How does a nanobody hold on to a patch of β-strands and loops where oily side chains lie interspersed with charges and exposed backbone? It has to cover the nonpolar surface while leaving the polar groups with partners or with access to water. That is the problem posed by our target, a BrnT family toxin from an unclassified Pseudoalteromonas. All structures and outcomes here are computed predictions, and none has been checked by experiment.

Target sequence: MEFEWDDPLRQERRDIRNNYGEPRYQTIGKGPVGILFVVYTVRVYELGKPINRLISVRRANKKEILQYESRTFARGLQNER

Starting nanobody (VHH): QVQLVESGGGLVQAGGSLRLSCAASGYISGINLTGWFRQAPGKEREGVAAMSSYNGNALYADSVKGRFTISRDKGKNTVYLQMDSLKPEDTATYYCAAYTLVFGRGFKPQWGQGTQVTVSS

Folding the sequences together gives this model.
């Protein structure tokens, strides 16, 4: 039996809600416990290997789930702080 | 490559408790989330709980919130699921899972072989 892990509805966007002093990204997609909303940054360790640092992780709310299902997450409002 | 070994499953009466353990070894520095899912025969797999490797933030399925607690040890190589107030509907094979966020593709899972939890009336 083959396991599918790819999430064809996953979406990501640059996090522009605040001036963070470093690039932050948002992704929405299937995770271990439902559809997740995740804020992360990418760090590069001294050996050049990139590692994602999940700044926050939570279950997506109703509006975000609708954006996930309709593939409109990248166009969604980011005015909340 | 990461390797995950679950333990702590068994037979317990309703209302009882079990503590599952998941030991991770190998290349663990890339893991973003560690968690648990379960699958009963003839049912879809269901995520139960997950924890961020970075800051320990925990998430739970609504069906287990308030009864199950995910935690980790100081070395962060072992993740636990404390299961209290167990119900017969909690009967399932429980799998530890490690998730790596892969840009462009989502959360890539790796999981162990599972441990059986059976809750009798």
């Amino acid at each position: 039996m083959e396991f599918e892990w790819d999430d064809p509805l996953r979406q990501e966007r640059r996090d522009i809600r605040n001036n963070y002093g470093e690039p932050r990204y948002q992704t929405i997609g299937k995770g271990p416990v439902g559809i997740l909303f995740v804020v992360y940054t990418v760090r590069v360790y001294e050996l050049g290997k990139p590692i994602n640092r999940l700044i926050s992780v939570r279950r997506a709310n109703k509006k975000e789930i609708l954006q996930y299902e309709s593939r409109t997450f990248a166009r969604g409002l980011q005015n909340e702080r | 490559q990461v390797q995950l070994v679950e333990s702590g499953g068994g037979l317990v009466q309703a209302g009882g408790s079990l503590r599952l353990s998941c030991a991770a070894s190998g290349y663990i520095s890339g893991i973003n989330l560690t968690g648990w899912f379960r699958q009963a025969p003839g049912k879809e797999r269901e995520g139960v709980a997950a924890m961020s490797s970075y800051n320990g933030n925990a998430l739970y399925a609504d069906s287990v919130k308030g009864r199950f607690t995910i935690s980790r040890d100081k070395g962060k190589n072992t993740v636990y699921l404390q299961m209290d107030s167990l119900k017969p509907e909690d009967t399932a094979t429980y799998y530890c899972a490690a998730y790596t966020l892969v840009f462009g593709r989502g959360f890539k899972p790796q999981w162990g072989q599972g441990t059986q939890v059976t809750v009798s009336s």

Residues are numbered sequentially along each chain, without an antibody numbering scheme. Each round makes its substitutions in the best design so far, initially the starting nanobody, and is compared with that design.

We begin with Y27D in the binder's CDR1, where the tyrosine only grazes target K49. The result is a large predicted loss, and the variant has no reliable placement on the target. So marginal a contact does not explain this. The ring may instead support the shape of its own loop.

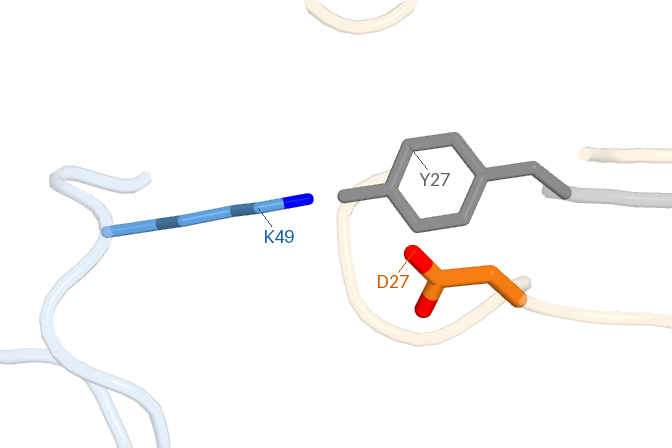
Y27D near target K49, with the old side chain gray, the new one orange and target residues blue, as in all the close-ups. The close-ups each come from a single predicted structure, whose polar contacts are dashed; the text goes by what most predictions agree on, which may be fewer bonds.

Round two tries A50V in CDR2, where the alanine's methyl group rests against target P32. Computed binding goes down sharply, leaving the complex uncertain. Valine adds two methyl groups close to the backbone, and there is probably no room for them beside the proline.

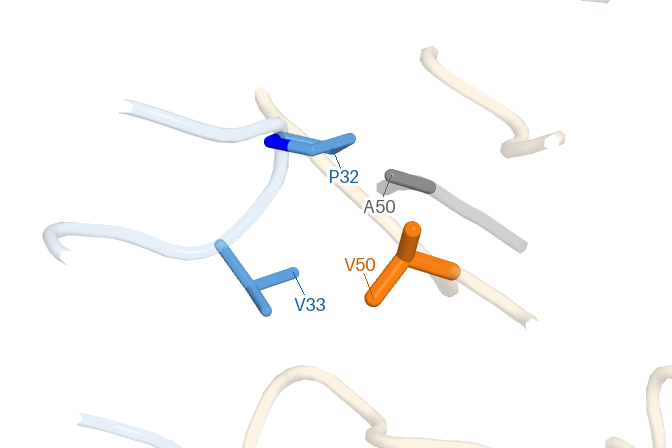
A50V with target P32 and V33.

Also in CDR2, binder Y54 lies against target R53, and round three substitutes it with leucine, Y54L. This is expected to reduce affinity, and no dependable binding geometry emerges. A plausible reading is that an arginine neighbor favors a long side chain with a flat or polar end, which leucine lacks.

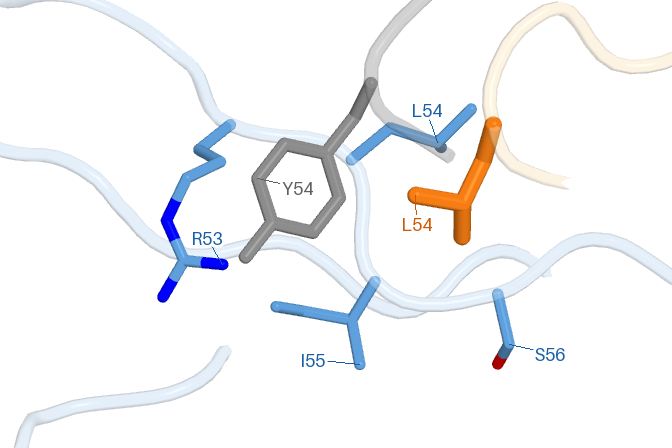
Y54L with target R53, L54, I55 and S56.

Round four combines R105W and F107Q in CDR3. The arginine lies against target W5 and forms a salt bridge with target D6, while the phenylalanine covers target V38 and L54. The pair is predicted to be severely damaging, with no trustworthy model of the complex. Losing a charge pair and putting an amide on an oily patch could each hurt, but this round cannot separate them.

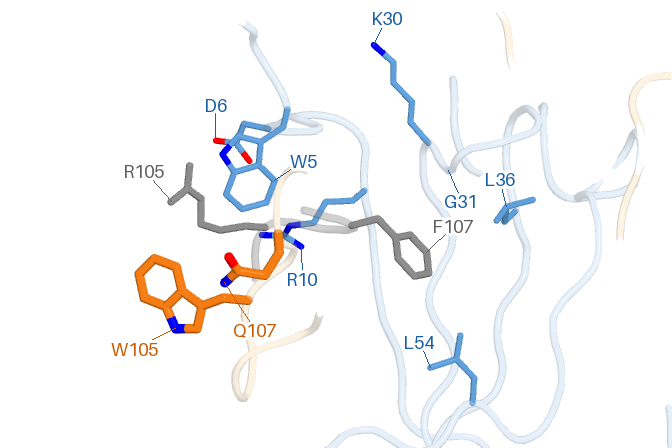
R105W and F107Q with target residues including W5, D6, L36 and L54.

Next comes L101F in CDR3. This leucine touches target Y40, and its backbone hydrogen-bonds to target N52. Predicted affinity falls steeply, and the binder's position becomes unclear. Phenylalanine has the same backbone groups, so the likely trouble is a larger, rigid ring that crowds its neighbors and pushes that backbone away.

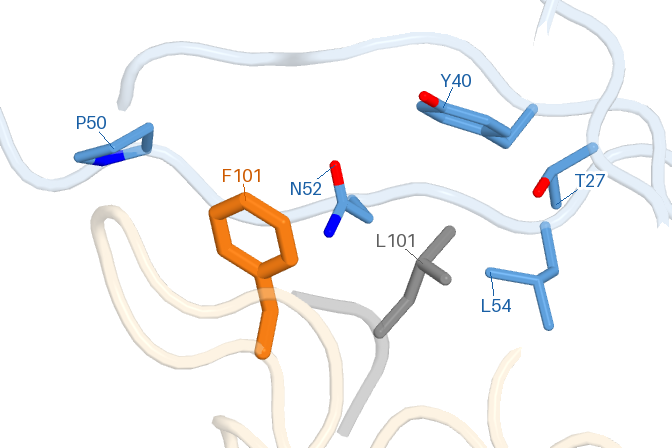
L101F with target T27, Y40, N52 and L54.

Round six, F107G, strips away the CDR3 ring that covers target V38 and L54. A large predicted loss follows, without a convincing docked structure. Glycine would leave this nonpolar surface uncovered and also loosen the loop, and either effect could be costly.

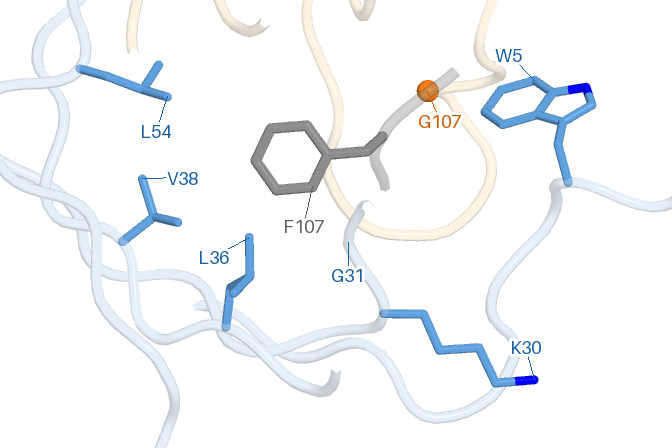
F107G with target residues including L36, V38 and L54.

In round seven, R105Y alone replaces the CDR3 arginine that meets target W5 and D6. Computed binding drops far below that of the starting design, and the complex is poorly defined. Tyrosine could lie against a tryptophan but offers aspartate no positive charge. With round four, this suggests that an aromatic ring cannot stand in for the arginine.

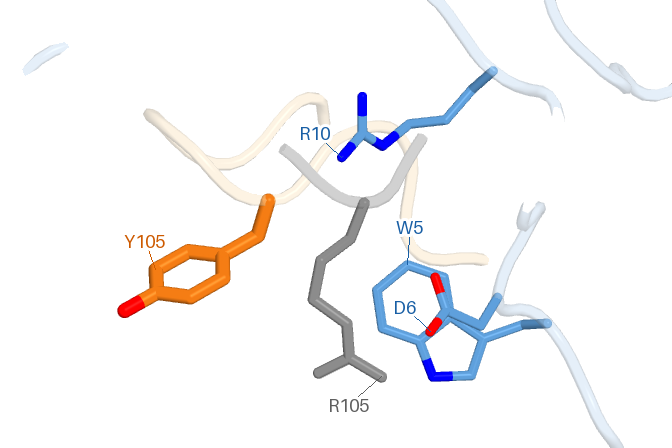
R105Y with target W5, D6 and R10.

Round eight makes two CDR3 substitutions, Y99F and F103P. The tyrosine contacts target P32, and the phenylalanine contacts target E12. Together they give a predicted gain, and this variant becomes the best design so far. Binder F99 keeps P32 and also reaches target F3, while binder P103 sits against target Y40 and N52. Elsewhere, binder F37 meets target F3, binder Y54 meets target I55 and binder L101 meets target L54, although binder L33 and L59 lose touch with target V57. Dropping the hydroxyl may suit the nonpolar surroundings, and proline may brace the loop, but neither substitution can be credited alone.

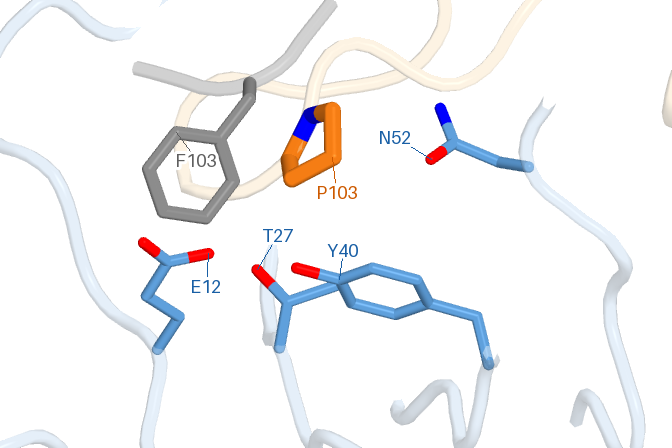
F103P with target E12, T27, Y40 and N52.

Round nine tests P109F at a CDR3 proline that now touches target F3 and W5. The substitution is predicted to be tolerated, with essentially no change, and is not carried forward. The phenylalanine keeps both neighbors and forms a backbone-to-backbone hydrogen bond with target F3. Binder F99 and F107 pick up target W5, and binder R105 pairs with target E4. However, binder F37 and F99 lose target F3, and binder V102 loses W5. The gains and losses seem to cancel, so a new hydrogen bond need not mean a better design.

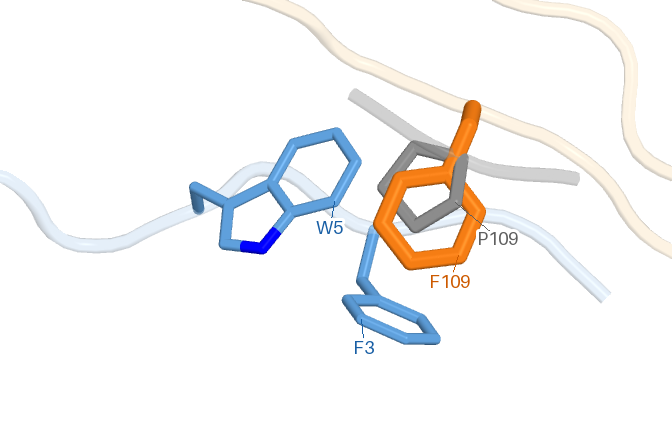
P109F with target F3 and W5.

In CDR1, binder L33 contacts target P32 and L54, and round ten shortens it with L33V. This is expected to reduce affinity greatly, and the model no longer settles on a binding mode. Valine is also nonpolar, but it branches earlier and probably cannot span both target residues.

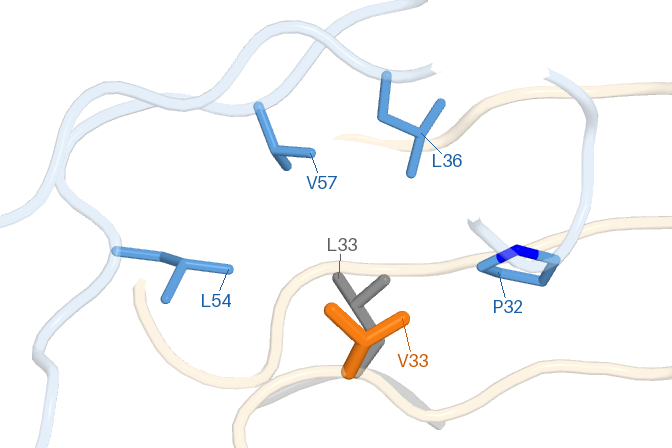
Binder substitution L33V with target P32, L36, L54 and V57.

Round eleven is F107V. In the best design so far, this CDR3 phenylalanine touches target G31, P32, L36, V38 and L54, and its backbone hydrogen-bonds to the backbone of target K30. Computed binding goes down heavily, with no credible bound arrangement. A small hydrophobic side chain apparently cannot cover what the ring does.

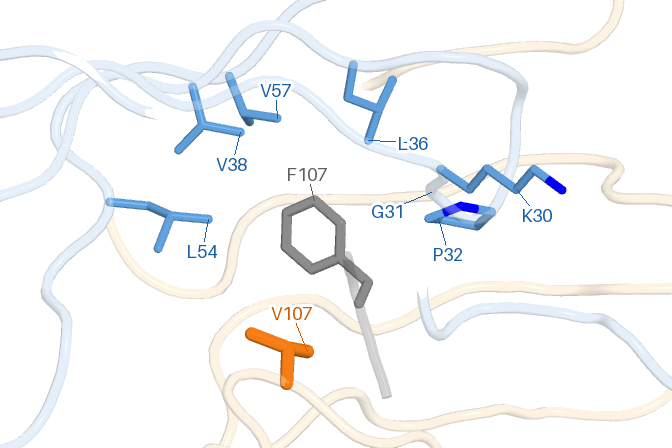
F107V with target residues including K30, P32, L36, V38 and L54.

Round twelve enlarges a CDR2 leucine with L59W, at a position that rests on target L36 and R58. The substitution is predicted to be strongly damaging, and where the variant would sit is unresolved. The broad indole ring may be too bulky for a space that leucine fits.

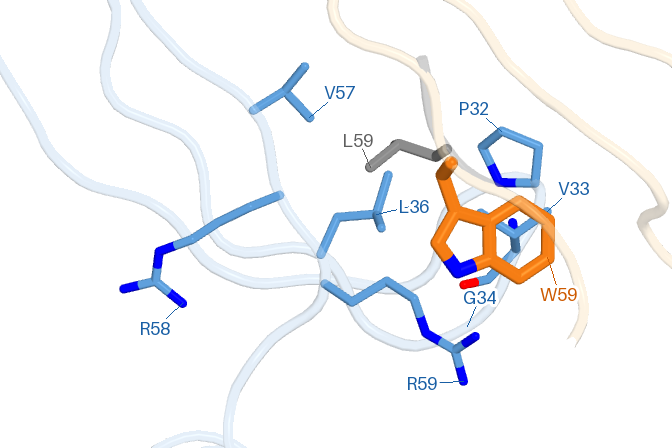
L59W with target residues including L36, V57, R58 and R59.

Round thirteen returns to CDR2 with Y54R, replacing a tyrosine that now contacts target R53 and I55. Computed binding goes up, so the arginine joins F99 and P103 in the best design so far. Binder R54 lies against target R53, bringing like charges close, and no longer touches I55. Framework residue R45 of the binder gains target M1, while binder L101 loses target L54 and binder F107 loses target L36. These contacts do not readily explain the gain. Arginines can stack their flat guanidinium groups when water screens the charges, which would fit the preference for tyrosine over leucine, but this remains conjecture.

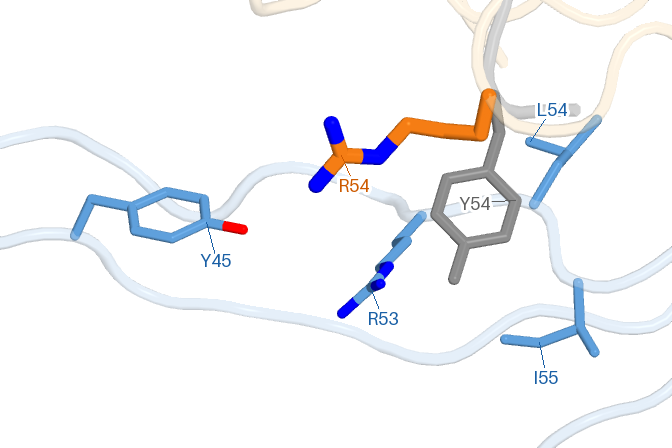
Y54R with target Y45, R53, L54 and I55.

In round fourteen, A50M places methionine at the CDR2 alanine beside target P32. Again the predicted loss is large, and the complex cannot be modelled with confidence. Since both branched valine and flexible methionine fare badly, the simplest inference is that this position has room only for something small.

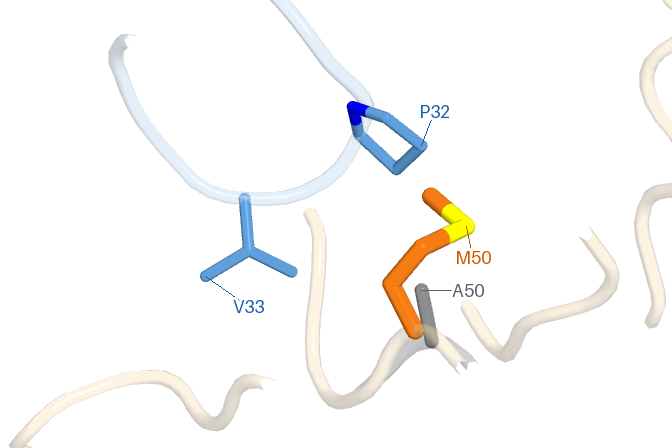
A50M with target P32 and V33.

Round fifteen pairs L33V in CDR1 with F107L in CDR3. Both original residues touch target P32 and L54, and the phenylalanine also reaches target V38. The combination is expected to reduce affinity drastically, and it yields no well-defined complex. Shrinking both side chains probably leaves a gap over their shared patch. Because L33V already gives a large predicted loss alone, we cannot tell what F107L contributes.

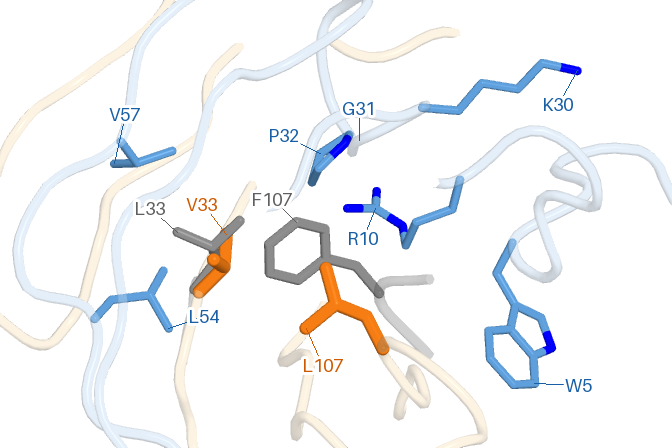
Binder substitutions L33V and F107L with target residues including P32, L54 and V57.

Round sixteen brings together G30S in CDR1 and P103F in CDR3. The glycine just brushes target I51, and the proline rests on target Y40. This pair gives a predicted loss. Binder S30 finds no steady partner, while the restored binder F103 touches target E12 and Y40. Binder L33 regains target V57, and binder F37 and F99 gain target W5. Meanwhile binder F37 loses target F3, binder R45 loses target M1 and binder V102 loses W5. Giving up the proline's rigidity may be responsible, though the serine could equally disturb CDR1.

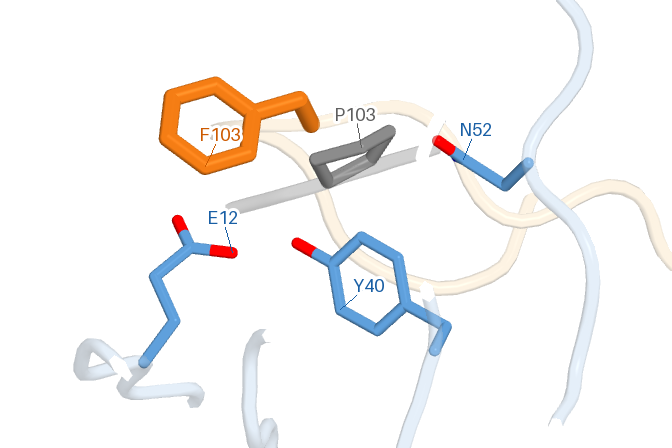
P103F with target E12, Y40 and N52.

Round seventeen changes only that CDR3 proline against target Y40, with P103G. Computed binding goes down a long way, and the binder's placement is in doubt. Glycine removes both the ring's contact and its restraint on the backbone. This supports a real role for proline here, whether through packing, loop shape or both.

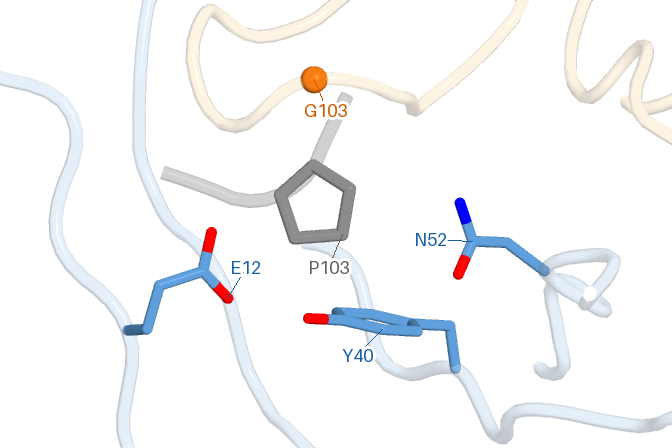
P103G with target E12, Y40 and N52.

Round eighteen introduces two aromatic residues into CDR2, S52Y and N57F. The serine makes only glancing contact with target L54 and V57, while the asparagine lies against target V57 and hydrogen-bonds to its backbone. The predicted loss is large, with no reliable structure for the complex. Phenylalanine cannot make that side-chain hydrogen bond, and tyrosine may crowd the strand, but their effects cannot be told apart.

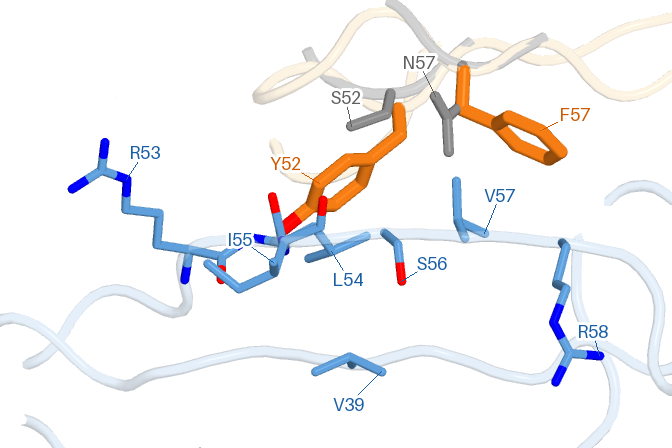
S52Y and N57F with target residues including L54, I55, S56 and V57.

The best design overall is therefore the one from round thirteen, carrying Y99F, F103P and Y54R. It is predicted to be a large improvement on the starting nanobody, although its modelled interface is only moderately certain.

Final nanobody: QVQLVESGGGLVQAGGSLRLSCAASGYISGINLTGWFRQAPGKEREGVAAMSSRNGNALYADSVKGRFTISRDKGKNTVYLQMDSLKPEDTATYYCAAFTLVPGRGFKPQWGQGTQVTVSS

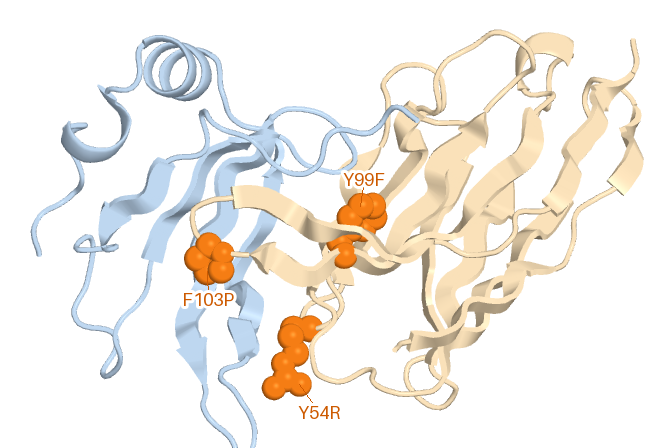
The whole final complex, with the target pale blue, the binder pale orange and side chains that differ from the start as orange spheres.

What does this target want from a binder? The predictions favor closely fitted nonpolar side chains over target P32, V38 and L54, supplied by a full-length leucine at binder position 33, a small alanine at 50 and phenylalanine at 107. They favor leucine over a large ring at binder 59 and 101, proline at binder 103 against target Y40, and arginine at binder 105 to meet target W5 and D6. Beside target R53, binder position 54 does best with arginine, followed by tyrosine and then leucine.

In the modelled complex, binder F37, F99, V102, K108, P109 and W111 cover the region around target F3 and W5. Here 109 accepts proline or phenylalanine, and the benefit of F99 is not isolated. Binder N32, N55 and N57 hydrogen-bond to the target's backbone and look worth keeping, though none is tested singly. The predictions argue against adding bulk at binder 50, 59 or 101, trimming 33 or 107, putting glycine at 103, exchanging the charge at 105 for a ring, or replacing binder Y27 with aspartate, however little that tyrosine touches the target.